# Designing a binder for RNA polymerase sigma-E factor

The target is RNA polymerase sigma-E factor from Actinomycetes, possibly just one domain of it.

Target sequence: MTFDDFVATRLRELLRYATVLSCDPHLAEDIVQEVLIRAQSRWRRIEALGSPQHYVRRMVTNEFLSWRRRRAARDVSVPPDSLGVLAGADRDQITAFDERDAMLARIARLPPRQRAALVLRYYEGLAHAEIAAIMRCSEGTARSHLSRALAALRIETASEAPVATRVGGER

Starting binder: METFLERVEEWLRRVEERFDRRFKGFPDIFKLIYYLFILDIYYDLFRMGRSGPFTEEDERRLRELDREFDEFLRRMMELYERRR

Modelled complex:
């Protein structure tokens, strides 16, 4: 698979994944652009590993985490225009929209490592050992990030909660 | 003719109602996974545009997202049933 073939088939999926991580589609584009520049220069090495889509998604995760060195926008989750304009005249519609916006804002305000762990666990469906390897931390640290993320979202931990299958990608 | 944002907002309302109906009484973690799905598709919604009329191209893309949501619901129920 050439680098161009990879981009043609995987770009949308990467941009969507970066949006889940960053909660900001503009930031997601910046992250993916930087990742693809680096992936292109290393493409023969990446392809030789046998799973380029997984390797490049890991690069996206790590690029997102490197943005933590910047001042995090505490209030930015998604552009207000994408959701705020949907507030209508209907009382039920407004109430439901407010609750969705509130939860998305809480997710966007999580510390970056807590948000990455949450996404890797529940969006990507990864085991704690895999999360720890990607984030370059211990399993105990990965579990701590997840526990703190769920507490910040006011979600009680359920030992029987499913681990979601990744949406829009190969397993 | 409805605007893009009016149609997308209507669709978002309907998918949330469908999720809430299917997963009524389930633990809150299921609703978190739903919100991660909403974030997953936000890039597509962002790229489709936010002003102007809802086009036939928008309709095709929204039908694709609706099929992805149906598959998401099915996968969620399968994961729950495996853990019973």

All structures and binding outcomes here are computed predictions, and none has been measured.

## The binder's second and third helices

Q: Trial 1 gives the binder isoleucine in place of Arg47, aspartate in place of Glu64, methionine in place of Leu65 and glutamine in place of Arg83. What happens?

A: Predicted binding is about level, so the starting design remains the parent sequence. Arg47's salt bridge to target Glu29 and Arg83's packing against target Pro162 disappear, and no new side chain makes steady contact. Both interactions seem dispensable.

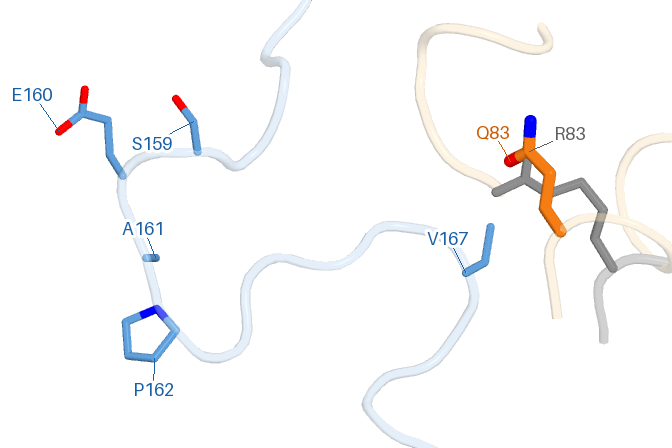
Glutamine in place of Arg83 near target Pro162, with the old side chain gray, the new one orange and target residues blue. Dashes in these pictures mark polar contacts in a single prediction; the text follows the consensus of the predictions, so the two can differ.

Q: Trial 2 puts methionine in place of Phe46, in the binder's second helix. How does it fare?

A: It ties by the score and is not kept. The ring lay against target Pro25 and His26. Methionine touches only Pro25, which apparently suffices.

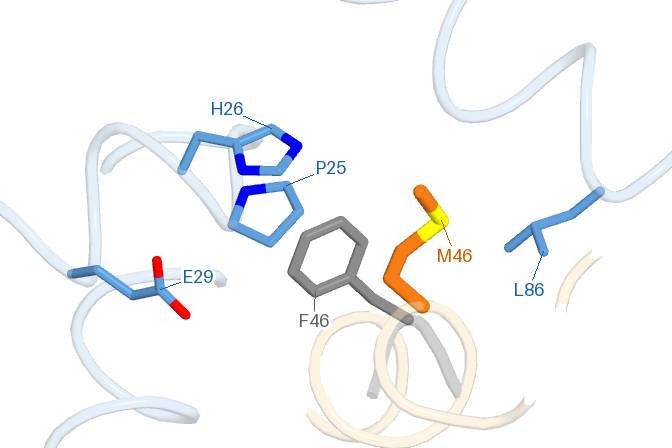
Methionine in place of Phe46, with target Pro25, His26 and Glu29.

Q: In trial 3 the binder gets lysine in place of Arg13, glutamine in place of Leu39, lysine in place of Tyr43 and serine in place of Arg50. What follows?

A: A large predicted loss, with no reliable bound structure. Leu39 sat among the target's nonpolar Val20, Cys23, Leu104 and Ile107. Tyr43 lay against target Leu15, Arg16, Thr19 and Pro25 and hydrogen-bonded to Glu29. The binder's two arginines hardly met the target, so polar replacements at 39 and 43 are the likelier causes, though neither is tested alone.

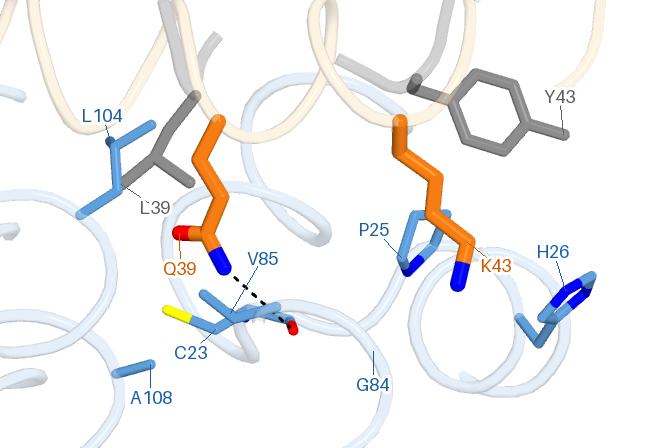
Glutamine in place of Leu39 and lysine in place of Tyr43, near target Cys23, Pro25 and Leu104.

Q: Trial 4 combines phenylalanine in place of the binder's Ile29, methionine in place of Phe30, aspartate in place of Ile38 and tyrosine in place of Asp44. What is the effect?

A: The variant is far less likely to bind, by the model, and has no dependable pose. Ile29 touched target Tyr122 and Ala161, Phe30 touched Pro162, and Ile38 had no lasting contact. Tyrosine cannot reproduce Asp44's salt bridges to target Arg12 and Arg16, which is one possible cause among several.

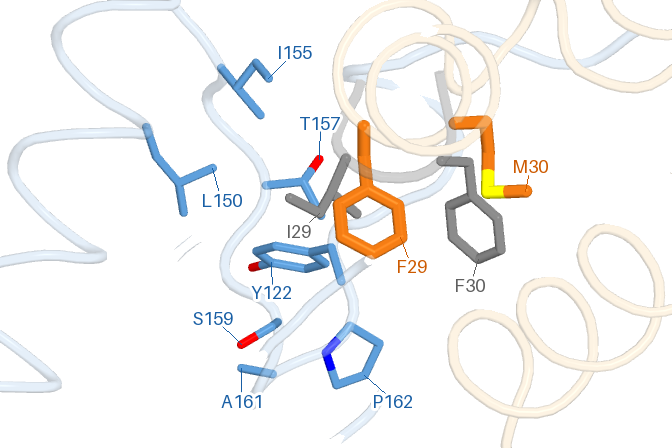
Phenylalanine in place of Ile29 and methionine in place of Phe30, near target Tyr122, Ala161 and Pro162.

## Along the second helix

Q: What does asparagine in place of the binder's Leu36 do in trial 5?

A: It is predicted to diminish binding sharply, leaving no trustworthy pose. Leucine rested against the rings of target Tyr122 and Tyr123. Asparagine is similar in size but polar, so this site probably needs a hydrophobic side chain.

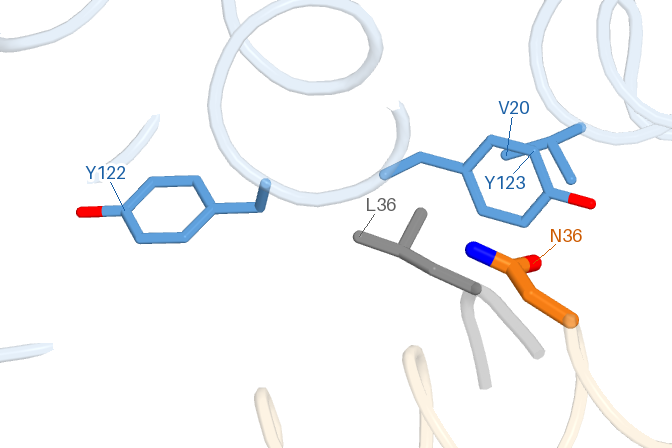
Asparagine in place of Leu36, with target Val20, Tyr122 and Tyr123.

Q: And alanine in place of the binder's Tyr35, in trial 6?

A: The score hardly moves, and the parent sequence stays. Alanine still meets target Met103 and Leu104 but loses Arg100. Binder Leu12 gains contact with target Phe97, perhaps compensating.

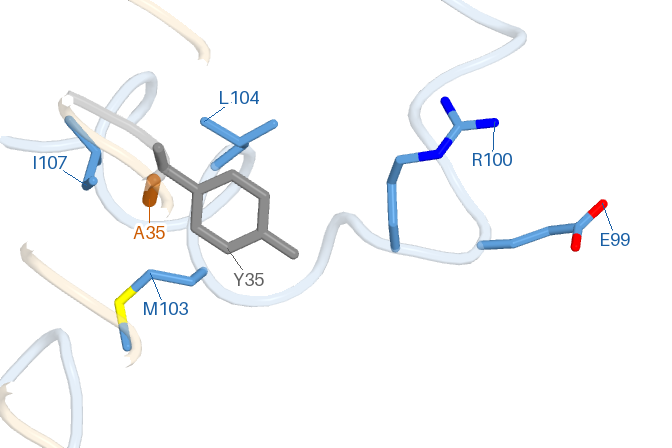
Alanine in place of Tyr35, near target Arg100, Met103 and Leu104.

Q: Trial 7 tries arginine in place of the binder's Tyr42. What results?

A: A predicted draw, so it is set aside. Tyrosine touched target Leu83, whereas arginine lies against Thr19 and Pro25 and hydrogen-bonds to the backbone of Cys23. The cost of drawing a charged group out of water may offset these new contacts.

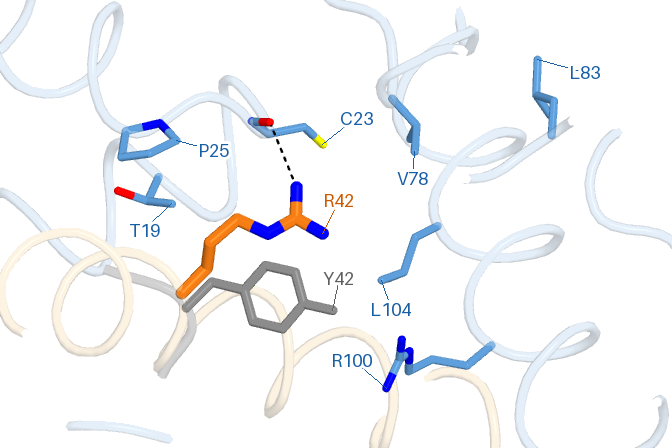
Arginine in place of Tyr42, near target Thr19, Cys23, Pro25 and Leu83.

Q: Trial 8 takes phenylalanine in place of the binder's Ile29 by itself. How does that compare?

A: Predicted binding is essentially unchanged, and the change is not kept. The ring retains target Tyr122 and trades Ala161 for Leu150, Ile155 and Glu160. This change alone therefore does not account for trial 4.

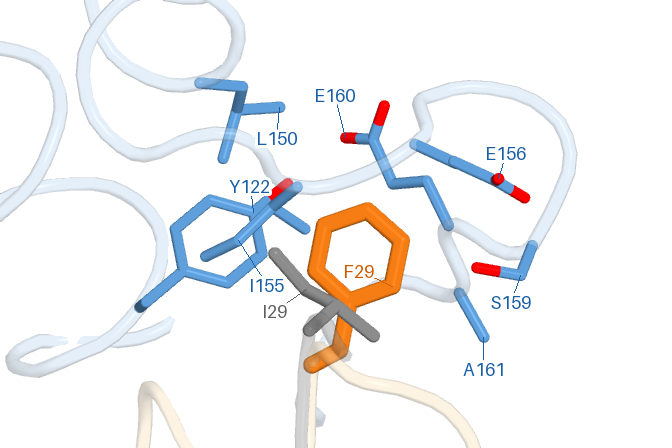
Phenylalanine in place of Ile29, near target Tyr122, Leu150 and Ile155.

Q: Trial 9 gives the binder phenylalanine in place of Leu12, aspartate in place of Glu16, glutamate in place of Leu32 and glutamine in place of Ile33. What is the outcome?

A: It is far inferior by the score, with no credible pose. Leu12 and Glu16, in the first helix, only grazed the target. Leu32 packed against target Leu118 and Ile155, and Ile33 against Tyr122 and Ala164. Burying a charge at 32 is a plausible cause, but it is not isolated.

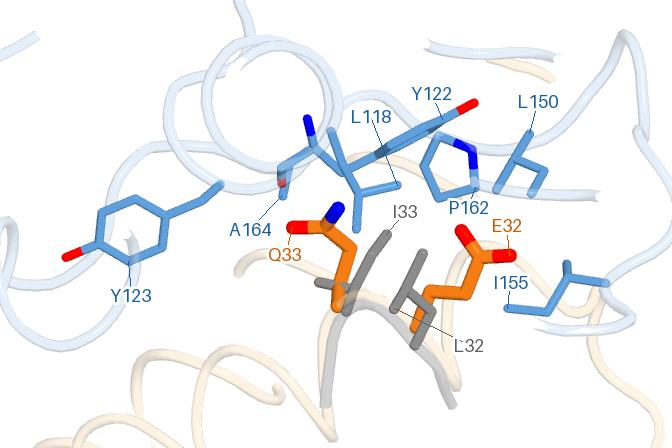
Glutamate in place of Leu32 and glutamine in place of Ile33, laid onto the parent sequence's pose near target Leu118, Tyr122 and Ile155.

Q: What comes of isoleucine in place of the binder's Asp40, in trial 10?

A: A plain predicted loss. Isoleucine still touches target Arg16, Val20 and Tyr123, but the salt bridge and backbone hydrogen bond with Arg16 go, as does the hydrogen bond to Tyr123. Binder Leu36 also loses Tyr123, and Tyr43 loses Arg16, so the branched side chain may be crowding its neighbors.

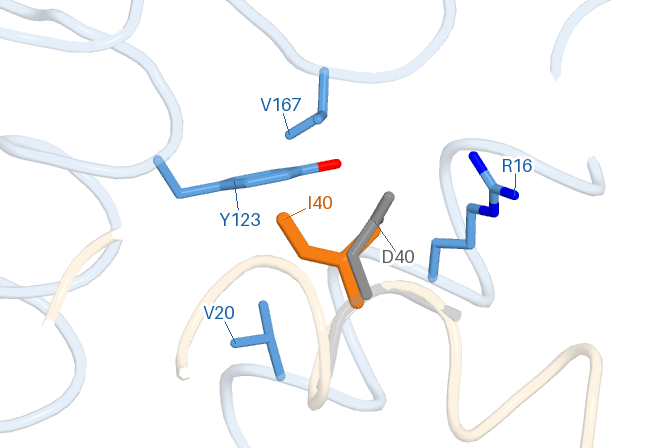
Isoleucine in place of Asp40, with target Arg16, Val20 and Tyr123.

Q: What about leucine in place of the binder's Ile38, in trial 11?

A: It is predicted to boost binding and becomes the parent sequence. Isoleucine had no steady partner, while leucine packs against target Arg100. Its different branching may improve its reach, and leucine also suits helices well. Binder Tyr42 gains target Leu86 too, but it did so without benefit in trials 1 and 8.

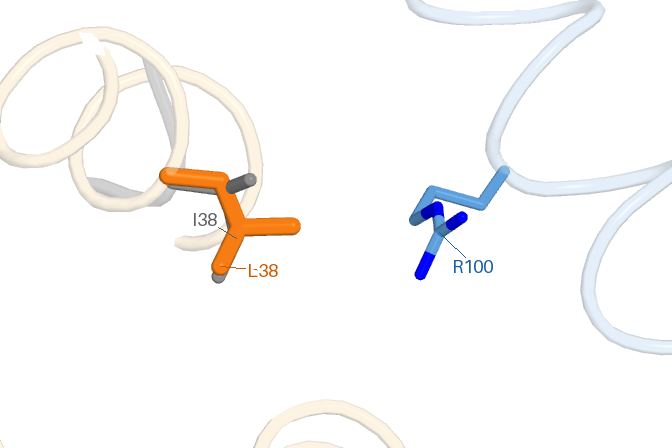
Leucine in place of Ile38, beside target Arg100.

## The third helix and the target's tail

Q: Trial 12 adds serine in place of Tyr80 to the Leu38 binder. What happens?

A: It matches the parent sequence by the score and is not kept. Neither side chain has a stable target contact, which fits the result.

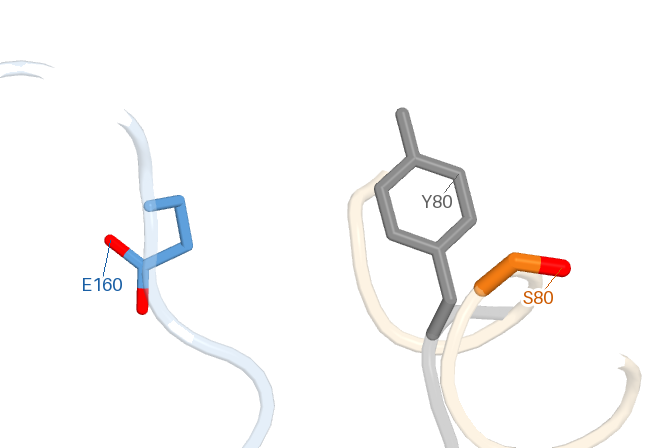
Serine in place of Tyr80, with target Glu160.

Q: How does phenylalanine in place of the binder's Leu79 fare in trial 13?

A: It is about as likely to bind, by the model, so the parent sequence stands. Leucine touched target Pro162 and Ala164, and the larger ring keeps only Pro162.

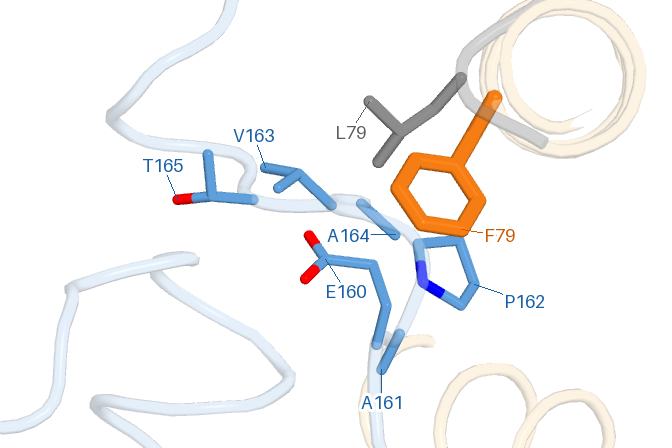
Phenylalanine in place of Leu79, near target Pro162 and Ala164.

Q: Trial 14 gives the binder tyrosine in place of Arg47, leucine in place of Glu68, phenylalanine in place of Arg75 and tyrosine in place of Met76. What follows?

A: Predicted binding falls steeply. Phe75 and Tyr76 reach target Ala164, but Arg75's hydrogen bond to the backbone of target Arg166 is lost. So are the salt bridges from Arg47 to target Glu29 and from Glu68 to target Arg12 and Arg16. Trial 1 tolerated losing Arg47, making Glu68 a stronger suspect, though an unproven one.

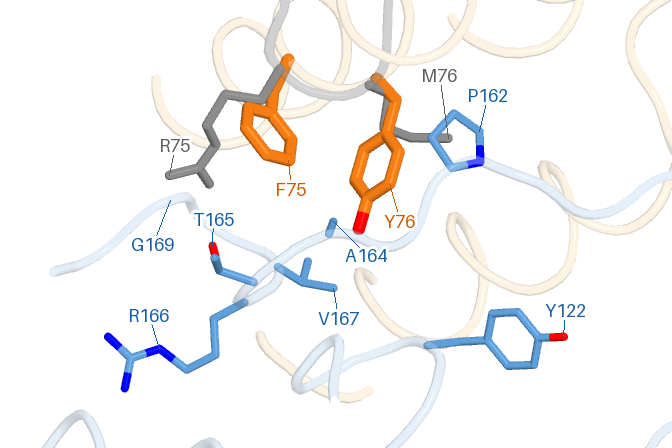
Phenylalanine in place of Arg75 and tyrosine in place of Met76, near target Ala164 and Arg166.

Q: And valine in place of the binder's Leu79, in trial 15?

A: The score is much the same, and the change is dropped. Valine only brushes target Pro162 and Val163. Together with trial 13, this suggests that packing here contributes little.

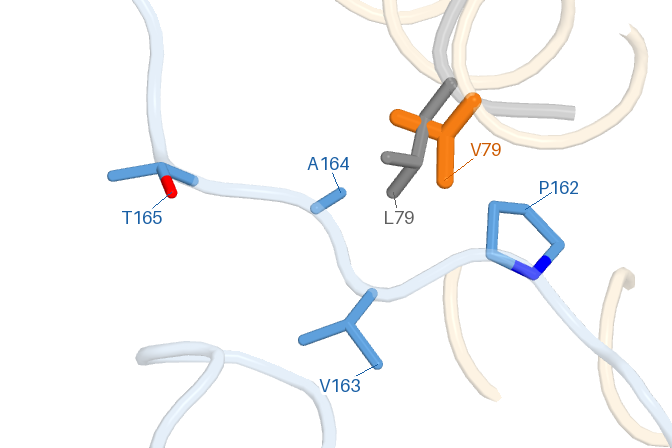
Valine in place of Leu79, near target Pro162, Val163 and Ala164.

## The second helix's contact face

Q: In trial 16 the binder takes lysine in place of Ile33, alanine in place of Asp40, serine in place of Tyr42 and tryptophan in place of Phe46. What is the result?

A: A predicted gain, and all four changes are kept. Lys33 swaps packing on target Tyr122 for a hydrogen bond to its backbone. Trp46 covers target Glu29 as well as Pro25 and His26. Ser42 keeps target Leu86 while giving up Thr19, Pro25 and Leu83. Ala40 touches target Arg16 and Tyr123 without aspartate's polar bonds, so trial 10 may partly reflect isoleucine's bulk. No single change can take the credit.

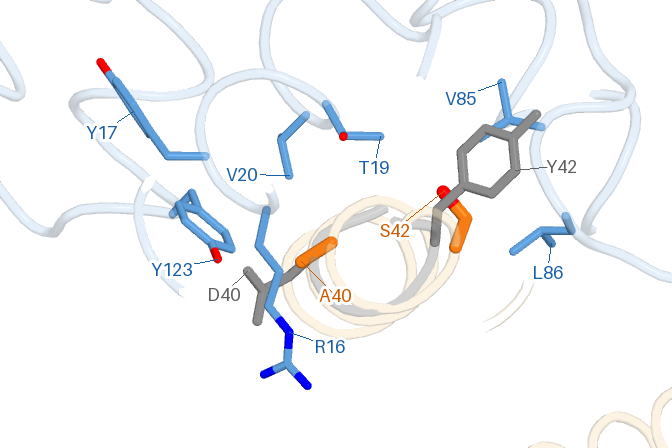
Alanine in place of Asp40 and serine in place of Tyr42, near target Arg16, Leu86 and Tyr123.

## What this target wants

The best design comes from trial 16 and also carries Leu38. It is superior to the starting design by the score, and its interface is predicted with confidence.

Final binder: METFLERVEEWLRRVEERFDRRFKGFPDIFKLKYYLFLLAISYDLWRMGRSGPFTEEDERRLRELDREFDEFLRRMMELYERRR

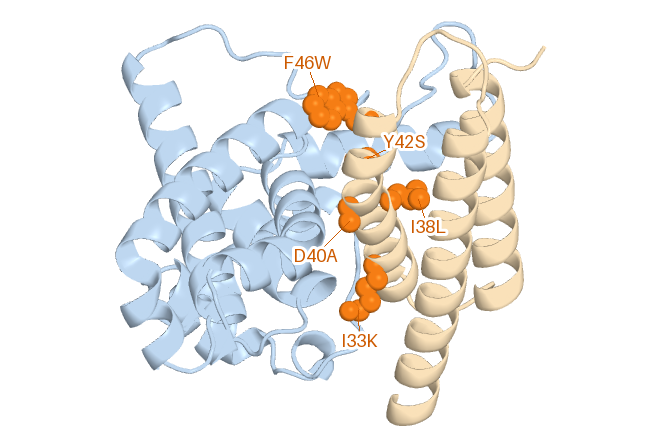
The final complex, with the target pale blue, the binder pale orange and side chains that differ from the start as orange spheres.

The predictions favor a hydrophobic stripe along the binder's second helix: Leu32 against target Leu118 and Ile155, Leu36 against Tyr122 and Tyr123, and Leu39 among Val20, Cys23, Leu104 and Ile107. Leu36 has the clearest evidence. Binder Leu38 adds packing on target Arg100, while Tyr43 offers a ring and a hydrogen bond to target Glu29.

They also appear to favor acidic side chains facing target Arg12 and Arg16, as binder Asp44 and Glu68 do, joined at Arg12 by Glu64. Lys33, Ala40, Ser42 and Trp46 are supported only as a set. Binder positions 29, 35, 42, 46, 79 and 80 tolerate the single changes tried.

The predictions argue against asparagine at 36 and isoleucine at 40. On evidence from combined changes only, they also discourage polar residues at 32 and 39, lysine at 43, and removing the negative charge at 44 or 68.